# Editing a nanobody against an Asn/Gln amidotransferase domain-containing protein

The target is an Asn/Gln amidotransferase domain-containing protein from unclassified Candidatus Nanohaloarchaea.

Target sequence: MDDSQIAEIAIQNQSDLSSEELAVRQANQVEGLQVNDEGEVESFNGDKKEILSQLVEKYEEMMGNVATNLIAEEMKNRDVEASELPEKLSEKI

Starting nanobody, numbered sequentially: QVQLVESGGGLVQAGGSLRLSCAASGFTFSIAFMAWYRQAPGKEREWVAAIIVKGGRTRYADSVKGRFTISRDNAKNTVYLQMNSLKPEDTAVYYCNVFVLPDPTHPLQYWGQGTQVTVSA

Predicted starting complex, target first:
Amino acid sequence: MDDSQIAEIAIQNQSDLSSEELAVRQANQVEGLQVNDEGEVESFNGDKKEILSQLVEKYEEMMGNVATNLIAEEMKNRDVEASELPEKLSEKI
Amino acid sequence: QVQLVESGGGLVQAGGSLRLSCAASGFTFSIAFMAWYRQAPGKEREWVAAIIVKGGRTRYADSVKGRFTISRDNAKNTVYLQMNSLKPEDTAVYYCNVFVLPDPTHPLQYWGQGTQVTVSA
Repeated sequence: MDDSQIAEIAIQNQSDLSSEELAVRQANQVEGLQVNDEGEVESFNGDKKEILSQLVEKYEEMMGNVATNLIAEEMKNRDVEASELPEKLSEKI
Repeated sequence: QVQLVESGGGLVQAGGSLRLSCAASGFTFSIAFMAWYRQAPGKEREWVAAIIVKGGRTRYADSVKGRFTISRDNAKNTVYLQMNSLKPEDTAVYYCNVFVLPDPTHPLQYWGQGTQVTVSA
């Protein structure tokens, strides 16, 4: 699964918890990540784990670690390997 | 004005069951999800279970899967946590957590006061 697809899983999970508009807006605050209004990654420029970690941190700052735990559970359900994830997510798989 | 009131905690022997309730009142905005967290002495607060109001999906921490069930009474804005096969490791203060979305950019989070669950060996 590529880097953009992993980011899109996190964005979609957050969209379900709150709203698509909020999840996308928060994602676009991450340096190196650009996301369209439909939650699709248009640009992923930088270190994979660093960008994913910052994305998860944005969601955790807003909604607490329920966001982090649910993202990790969804990654597990989609068979994303722990080695592809930042420590914040991989430690929960 | 906004209130989250947990109840149903207590002392129970290992292998026993408890049902926690969290009654939510005073909200003027739609609730997005409701969750349970717990905090054992000397540990950080940890997530236990969540129910996402849209679609009614439920999620659980691995440590409680198969033993705990979260449910919601839509008519009462009340969430429940049915805890079965309790273990001493489940001893903690259990907190109700509610997230509301008055505005896509400014979600609001509310916490209850907590209810103590003590599981004796």

All structures and binding outcomes here are computational estimates, and none has been measured.

## Round 1: A32F, F99L, L101F

In the binder's CDR1, A32 grazes target L17. In CDR3, F99 rests on target M62 and M63, and L101 on S18. Does the A32F/F99L/L101F variant gain or lose affinity?

Prediction: Neither; computed affinity is about unchanged, and the starting design remains the incumbent. F32 only brushes the target. L99 loses target M62 while F101 adds L22, so these changes may cancel.

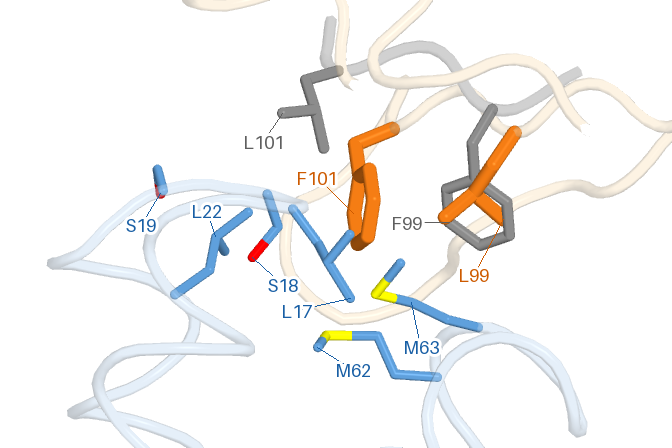
L101F and F99L near target S18, L22, M62 and M63, with old side chains gray, new ones orange and target residues blue. Dashes in these pictures mark polar contacts in a single prediction; the description keeps to bonds found in a majority of the models.

## Round 2: F33Y, T105E

F33 in CDR1 lies against target M63 and V66, and T105 in CDR3 against R25. How does F33Y/T105E stack up against the incumbent?

Prediction: Roughly level, so neither edit is kept. Y33 contacts target L17, V66 and L70, while binder I52 replaces W47 against L70. E105 forms a salt bridge with target R25, which may barely repay the cost of stripping water from the charges.

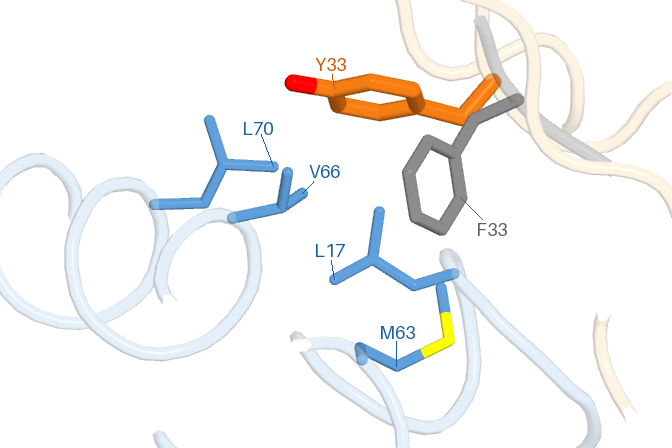
F33Y among target L17, M63, V66 and L70.

## Round 3: G55R, Q109V

G55 in CDR2 has no lasting target contact, and Q109 in CDR3 skims target M63. What do G55R and Q109V do to target engagement?

Prediction: Probably stronger engagement, and both carry forward. R55 lies against target D16 and forms a salt bridge with it, while V109 only grazes M62. Binder Y37, W47 and P104 gain hydrogen bonds. The new charge pair is the likeliest contributor, though it is not tested alone.

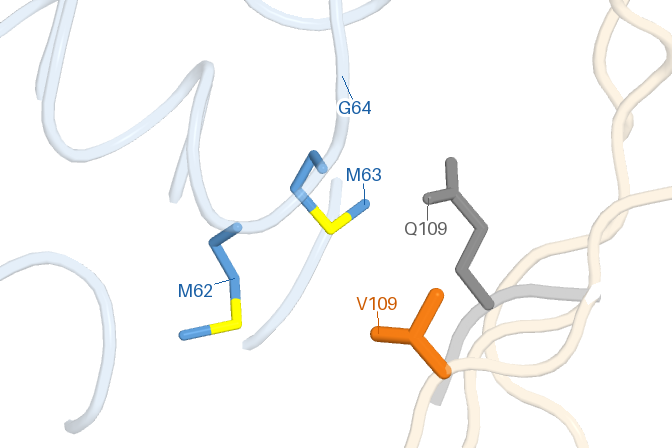
Q109V near target M62, M63 and G64.

## Round 4: P102V, T105L

In CDR3, P102 makes no steady contact, while T105 touches target E21 and R25. What verdict would you give P102V with T105L?

Prediction: Favourable; modelled binding goes up, and both edits stay. V102 remains off the target, but L105 reaches target L22 as well as E21 and R25. Leucine plausibly suits L22 and the hydrocarbon stems of its charged neighbours, though removing a proline may also help the loop settle.

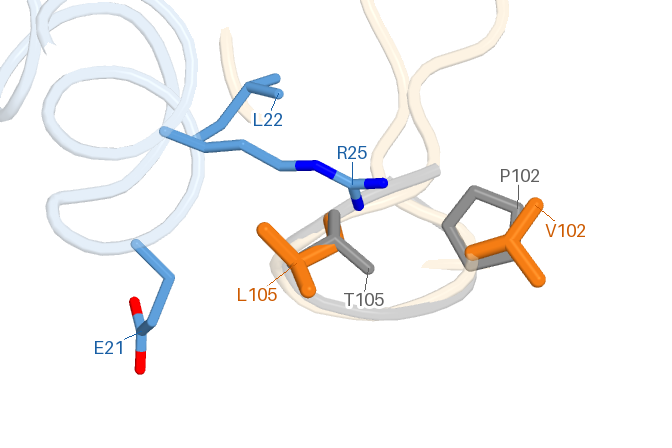
T105L and P102V with target E21, L22 and R25.

## Round 5: K54Y, P104Y

K54 in CDR2 brushes target S15 and D16. P104 in CDR3 rests on target E21 and hydrogen-bonds to S19 through its backbone. Do two tyrosines make a better or a worse binder?

Prediction: A worse binder is expected, so the incumbent stands. Y54 only grazes target S18, and Y104 keeps the S19 bond but leaves E21. Losing that packing, or a positive charge near target D16, may outweigh the salt bridge that binder R57 gains with D16.

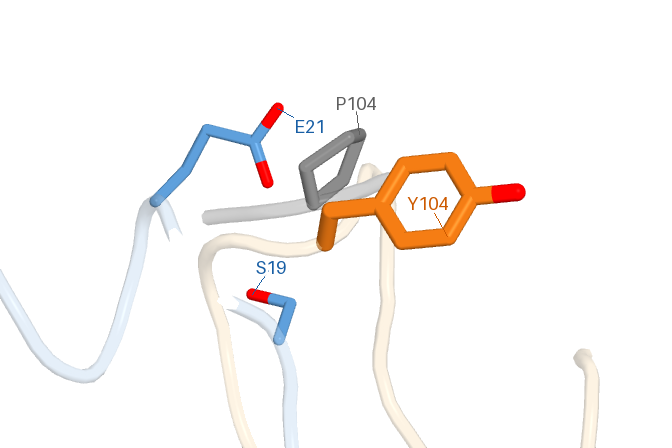
P104Y beside target S19 and E21.

## Round 6: F99G, P107T

In CDR3, F99 contacts target S18, M62 and M63, and P107 contacts L22 and M62. Is F99G/P107T a stronger or weaker binder than the incumbent?

Prediction: Weaker in the model, and both edits are dropped. G99 loses its hold on the target. T107 hydrogen-bonds to the backbone of target M62 and touches M63, but leaves L22. A polar bond probably cannot replace so much hydrophobic packing.

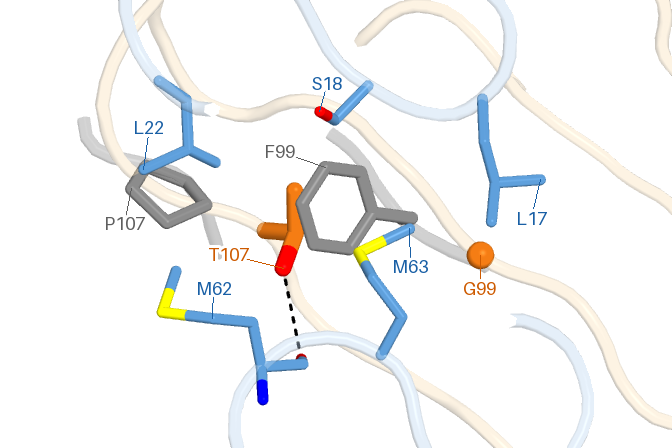
P107T and F99G near target S18, L22, M62 and M63.

## Round 7: F99V, P104I

Binder F99 again starts on target S18, M62 and M63, and binder P104 on S19 and E21. Does F99V/P104I gain or lose affinity?

Prediction: It loses computed affinity and is set aside. I104 preserves the proline's contacts, whereas V99 retains only target M63, and binder D62 nears the like-charged target E73. Valine may be too short here, though the lost proline could also matter.

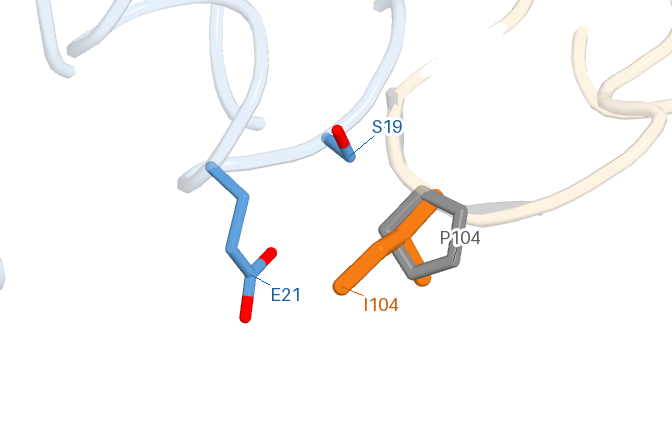
P104I beside target S19 and E21.

## Round 8: A32N, M34V, P107I

In CDR1, A32 skims target L17 and S18, and M34 has no steady contact. Binder P107 sits on target L22 and M62. How does A32N/M34V/P107I compare with the incumbent?

Prediction: Ahead of it, and all three edits carry forward. N32 hydrogen-bonds to the backbone of target L17 and S18, V34 stays off the target, and I107 adds S18 as binder F99 leaves it. Binder F33, Y37 and R57 also gain contacts. The new bonds and fuller packing may both help, but their shares cannot be separated.

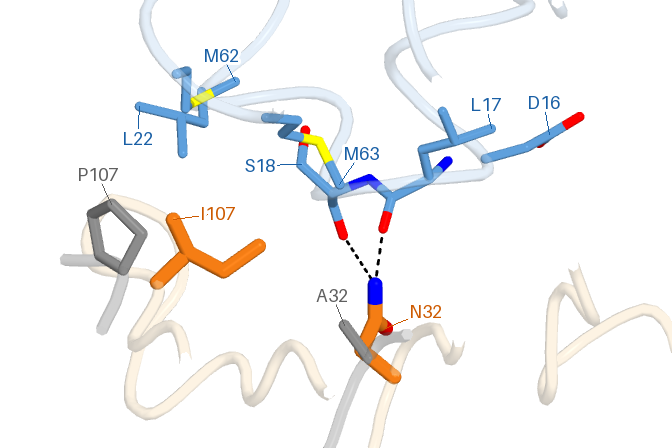
P107I and A32N near target L17, S18, L22 and M62.

## Round 9: I31P, V109S

I31 in CDR1 has no lasting contact, and V109 in CDR3 just reaches target M62. What follows for engagement from I31P and V109S?

Prediction: Probably stronger engagement, so this becomes the incumbent. Neither new residue holds the target, and binder Y37, R57 and R59 lose polar interactions. The contacts do not explain the gain.

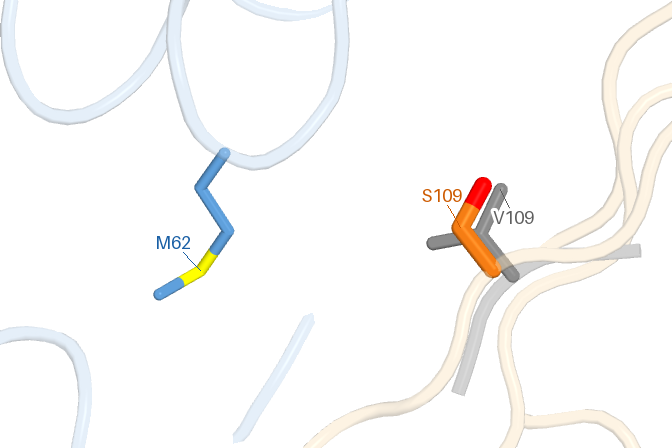
V109S near target M62.

## Round 10: F29H, H106G

Neither F29 in CDR1 nor H106 in CDR3 steadily touches the target. What is your verdict on F29H with H106G?

Prediction: Unfavourable; modelled binding goes down, and neither is kept. Both positions stay off the target, and binder N32 even regains a bond to the backbone of target L17. The cause may lie in loop shape or flexibility.

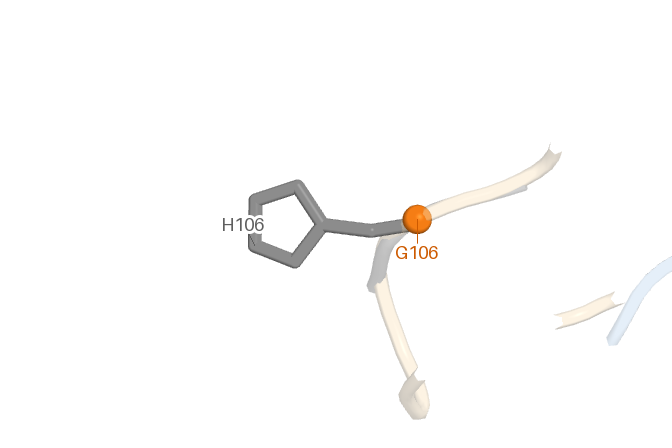
H106G, with no target residue close enough to draw.

## Round 11: F99M, P104I

Binder F99 now rests only on target M63, while binder P104 still meets S19 and E21. Does F99M/P104I make a better or a worse binder?

Prediction: A far worse binder is expected, and the incumbent stays. Both new residues keep those contacts, but binder F33 loses target L70 and binder L101 loses S18. The rigid rings at 99 and 104 may help position their neighbours; neither edit is isolated.

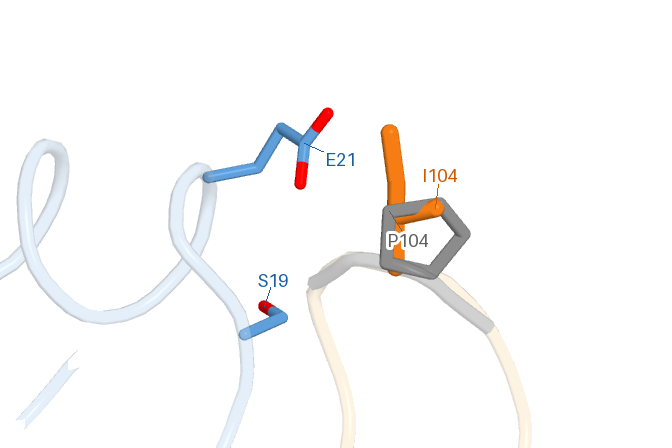
P104I with target S19 and E21.

## Round 12: G56D, D103S

G56 in CDR2 and D103 in CDR3 lack steady target contacts. Is G56D/D103S stronger or weaker than the incumbent?

Prediction: Neither; it is modelled about on par and is not adopted. Binder L105 regains target L22, but both edited positions remain out of contact, which may explain their tolerance.

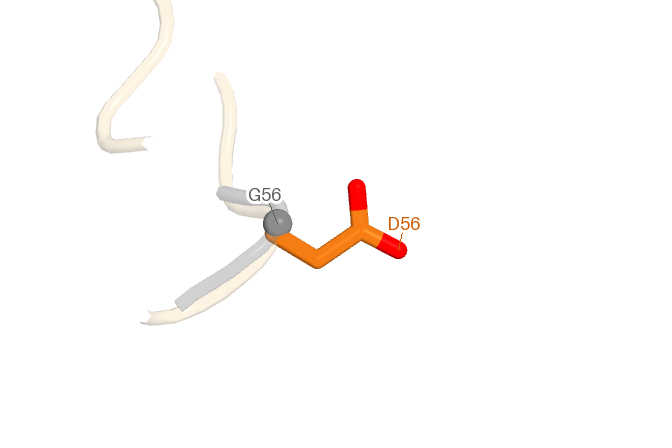
G56D, with no target residue in drawing range.

## Round 13: R55K, P104A

Binder R55 pairs with target D16, and binder P104 meets target S19 and E21. Does R55K/P104A gain or lose affinity?

Prediction: Neither; computed affinity is about the same, and the incumbent holds. K55 keeps the salt bridge and A104 keeps the proline's contacts. Either positive side chain appears to serve at 55, and a small residue seems able to replace P104.

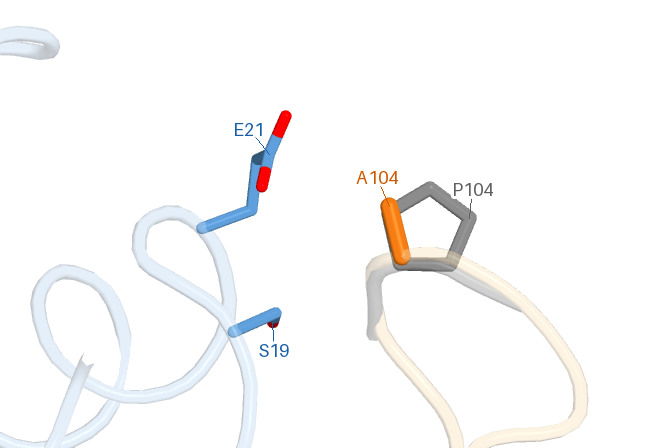
P104A beside target S19 and E21.

## Round 14: F33H, I52V

Binder F33 spans target L17, M63, V66 and L70, and I52 in CDR2 touches target D16 and L17. How does F33H/I52V stack up?

Prediction: Far behind the incumbent, so both are discarded. H33 loses target L70 and V52 loses D16. A smaller, polar ring probably suits this hydrophobic patch poorly, and shortening residue 52 may compound the loss.

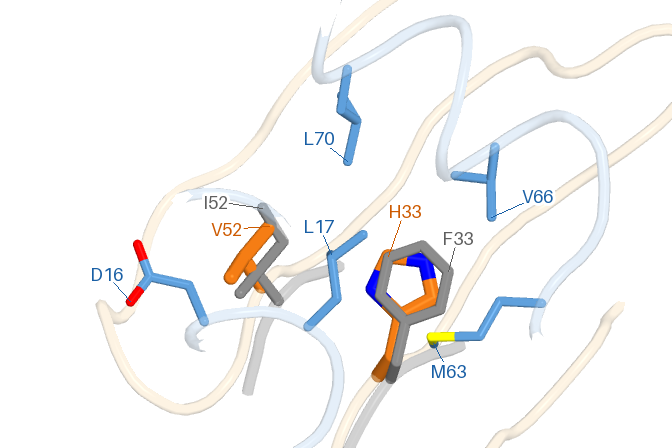
F33H and I52V among target D16, L17, M63, V66 and L70.

## Round 15: V53I, H106G, L108E

V53 in CDR2, and H106 and L108 in CDR3, make no lasting target contact. What do V53I, H106G and L108E mean for engagement?

Prediction: Probably weaker engagement, and none is kept. The new residues also miss the target, so contacts offer no explanation. H106G recurs from round 10, hinting that glycine loosens CDR3, but it is never tried alone.

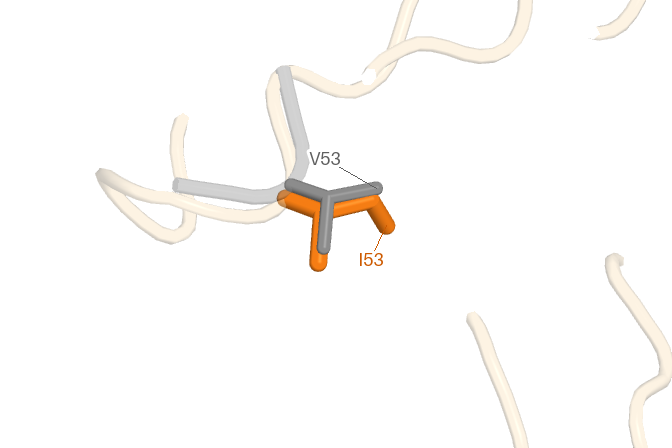
V53I, with no target residue near enough to show.

## Round 16: F33W, R55K, I107M

Binder F33 covers target L17, M63, V66 and L70, and binder R55 pairs with D16. Binder I107 touches target S18, L22, M62 and M63. What verdict would you give F33W/R55K/I107M?

Prediction: Very unfavourable; modelled binding falls sharply, and the incumbent remains. W33 loses target L70, and M107 loses L22. K55 keeps its salt bridge, but neither it nor binder I52 still packs against target D16. Since R55K is tolerated in round 13, poor fit at 33 or 107 is the likelier cause.

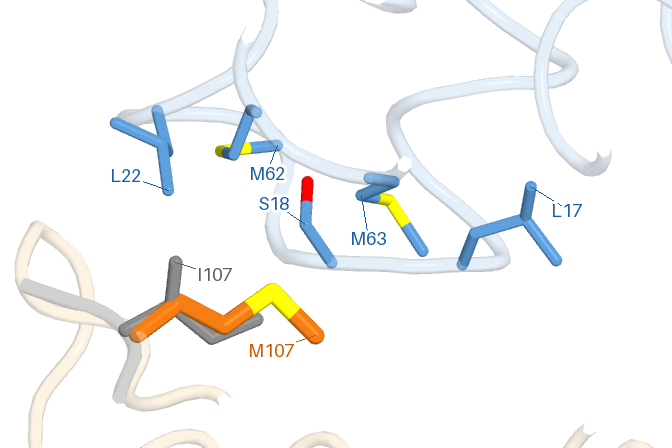
I107M near target S18, L22, M62 and M63.

## The final design

The best design comes from round 9 and is predicted to bind far better than the start, with a confidently modelled interface. It carries I31P, A32N, M34V, G55R, P102V, T105L, P107I and Q109S.

Final sequence: QVQLVESGGGLVQAGGSLRLSCAASGFTFSPNFVAWYRQAPGKEREWVAAIIVKRGRTRYADSVKGRFTISRDNAKNTVYLQMNSLKPEDTAVYYCNVFVLVDPLHILSYWGQGTQVTVSA

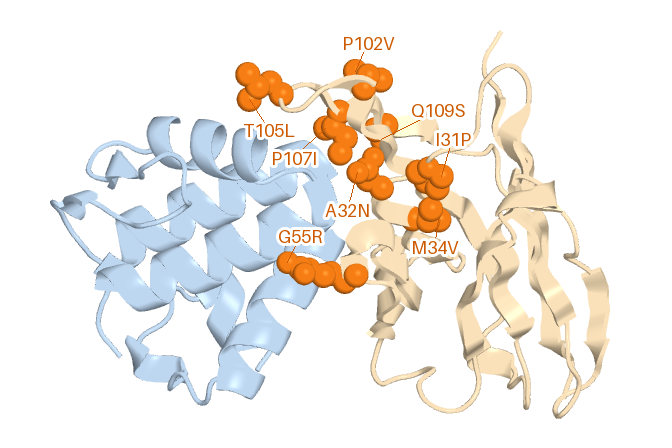
The final complex, with the target pale blue, the binder pale orange and side chains that differ from the start as orange spheres.

## What this target wants

The predictions favour close hydrophobic packing on the target's helices. Binder F33 covers target L17, M63, V66 and L70, supported by I52 and by framework Y37 and W47. In CDR3, the favoured set is F99 on target M63, L101 on S18 and S19, L105 on E21 and R25, and I107 across S18, L22, M62 and M63.

Around this core, they favour a positive side chain at binder 55 for target D16, and retain binder R59 against target L70 and E73. A compact proline or alanine suits binder 104, whose backbone bonds to target S19.

Designs fare worse in the predictions with histidine or tryptophan at binder 33, glycine, valine or methionine at 99, bulky residues at 104, glycine at 106, or threonine or methionine at 107. Each appears alongside other edits, so these are choices to avoid provisionally.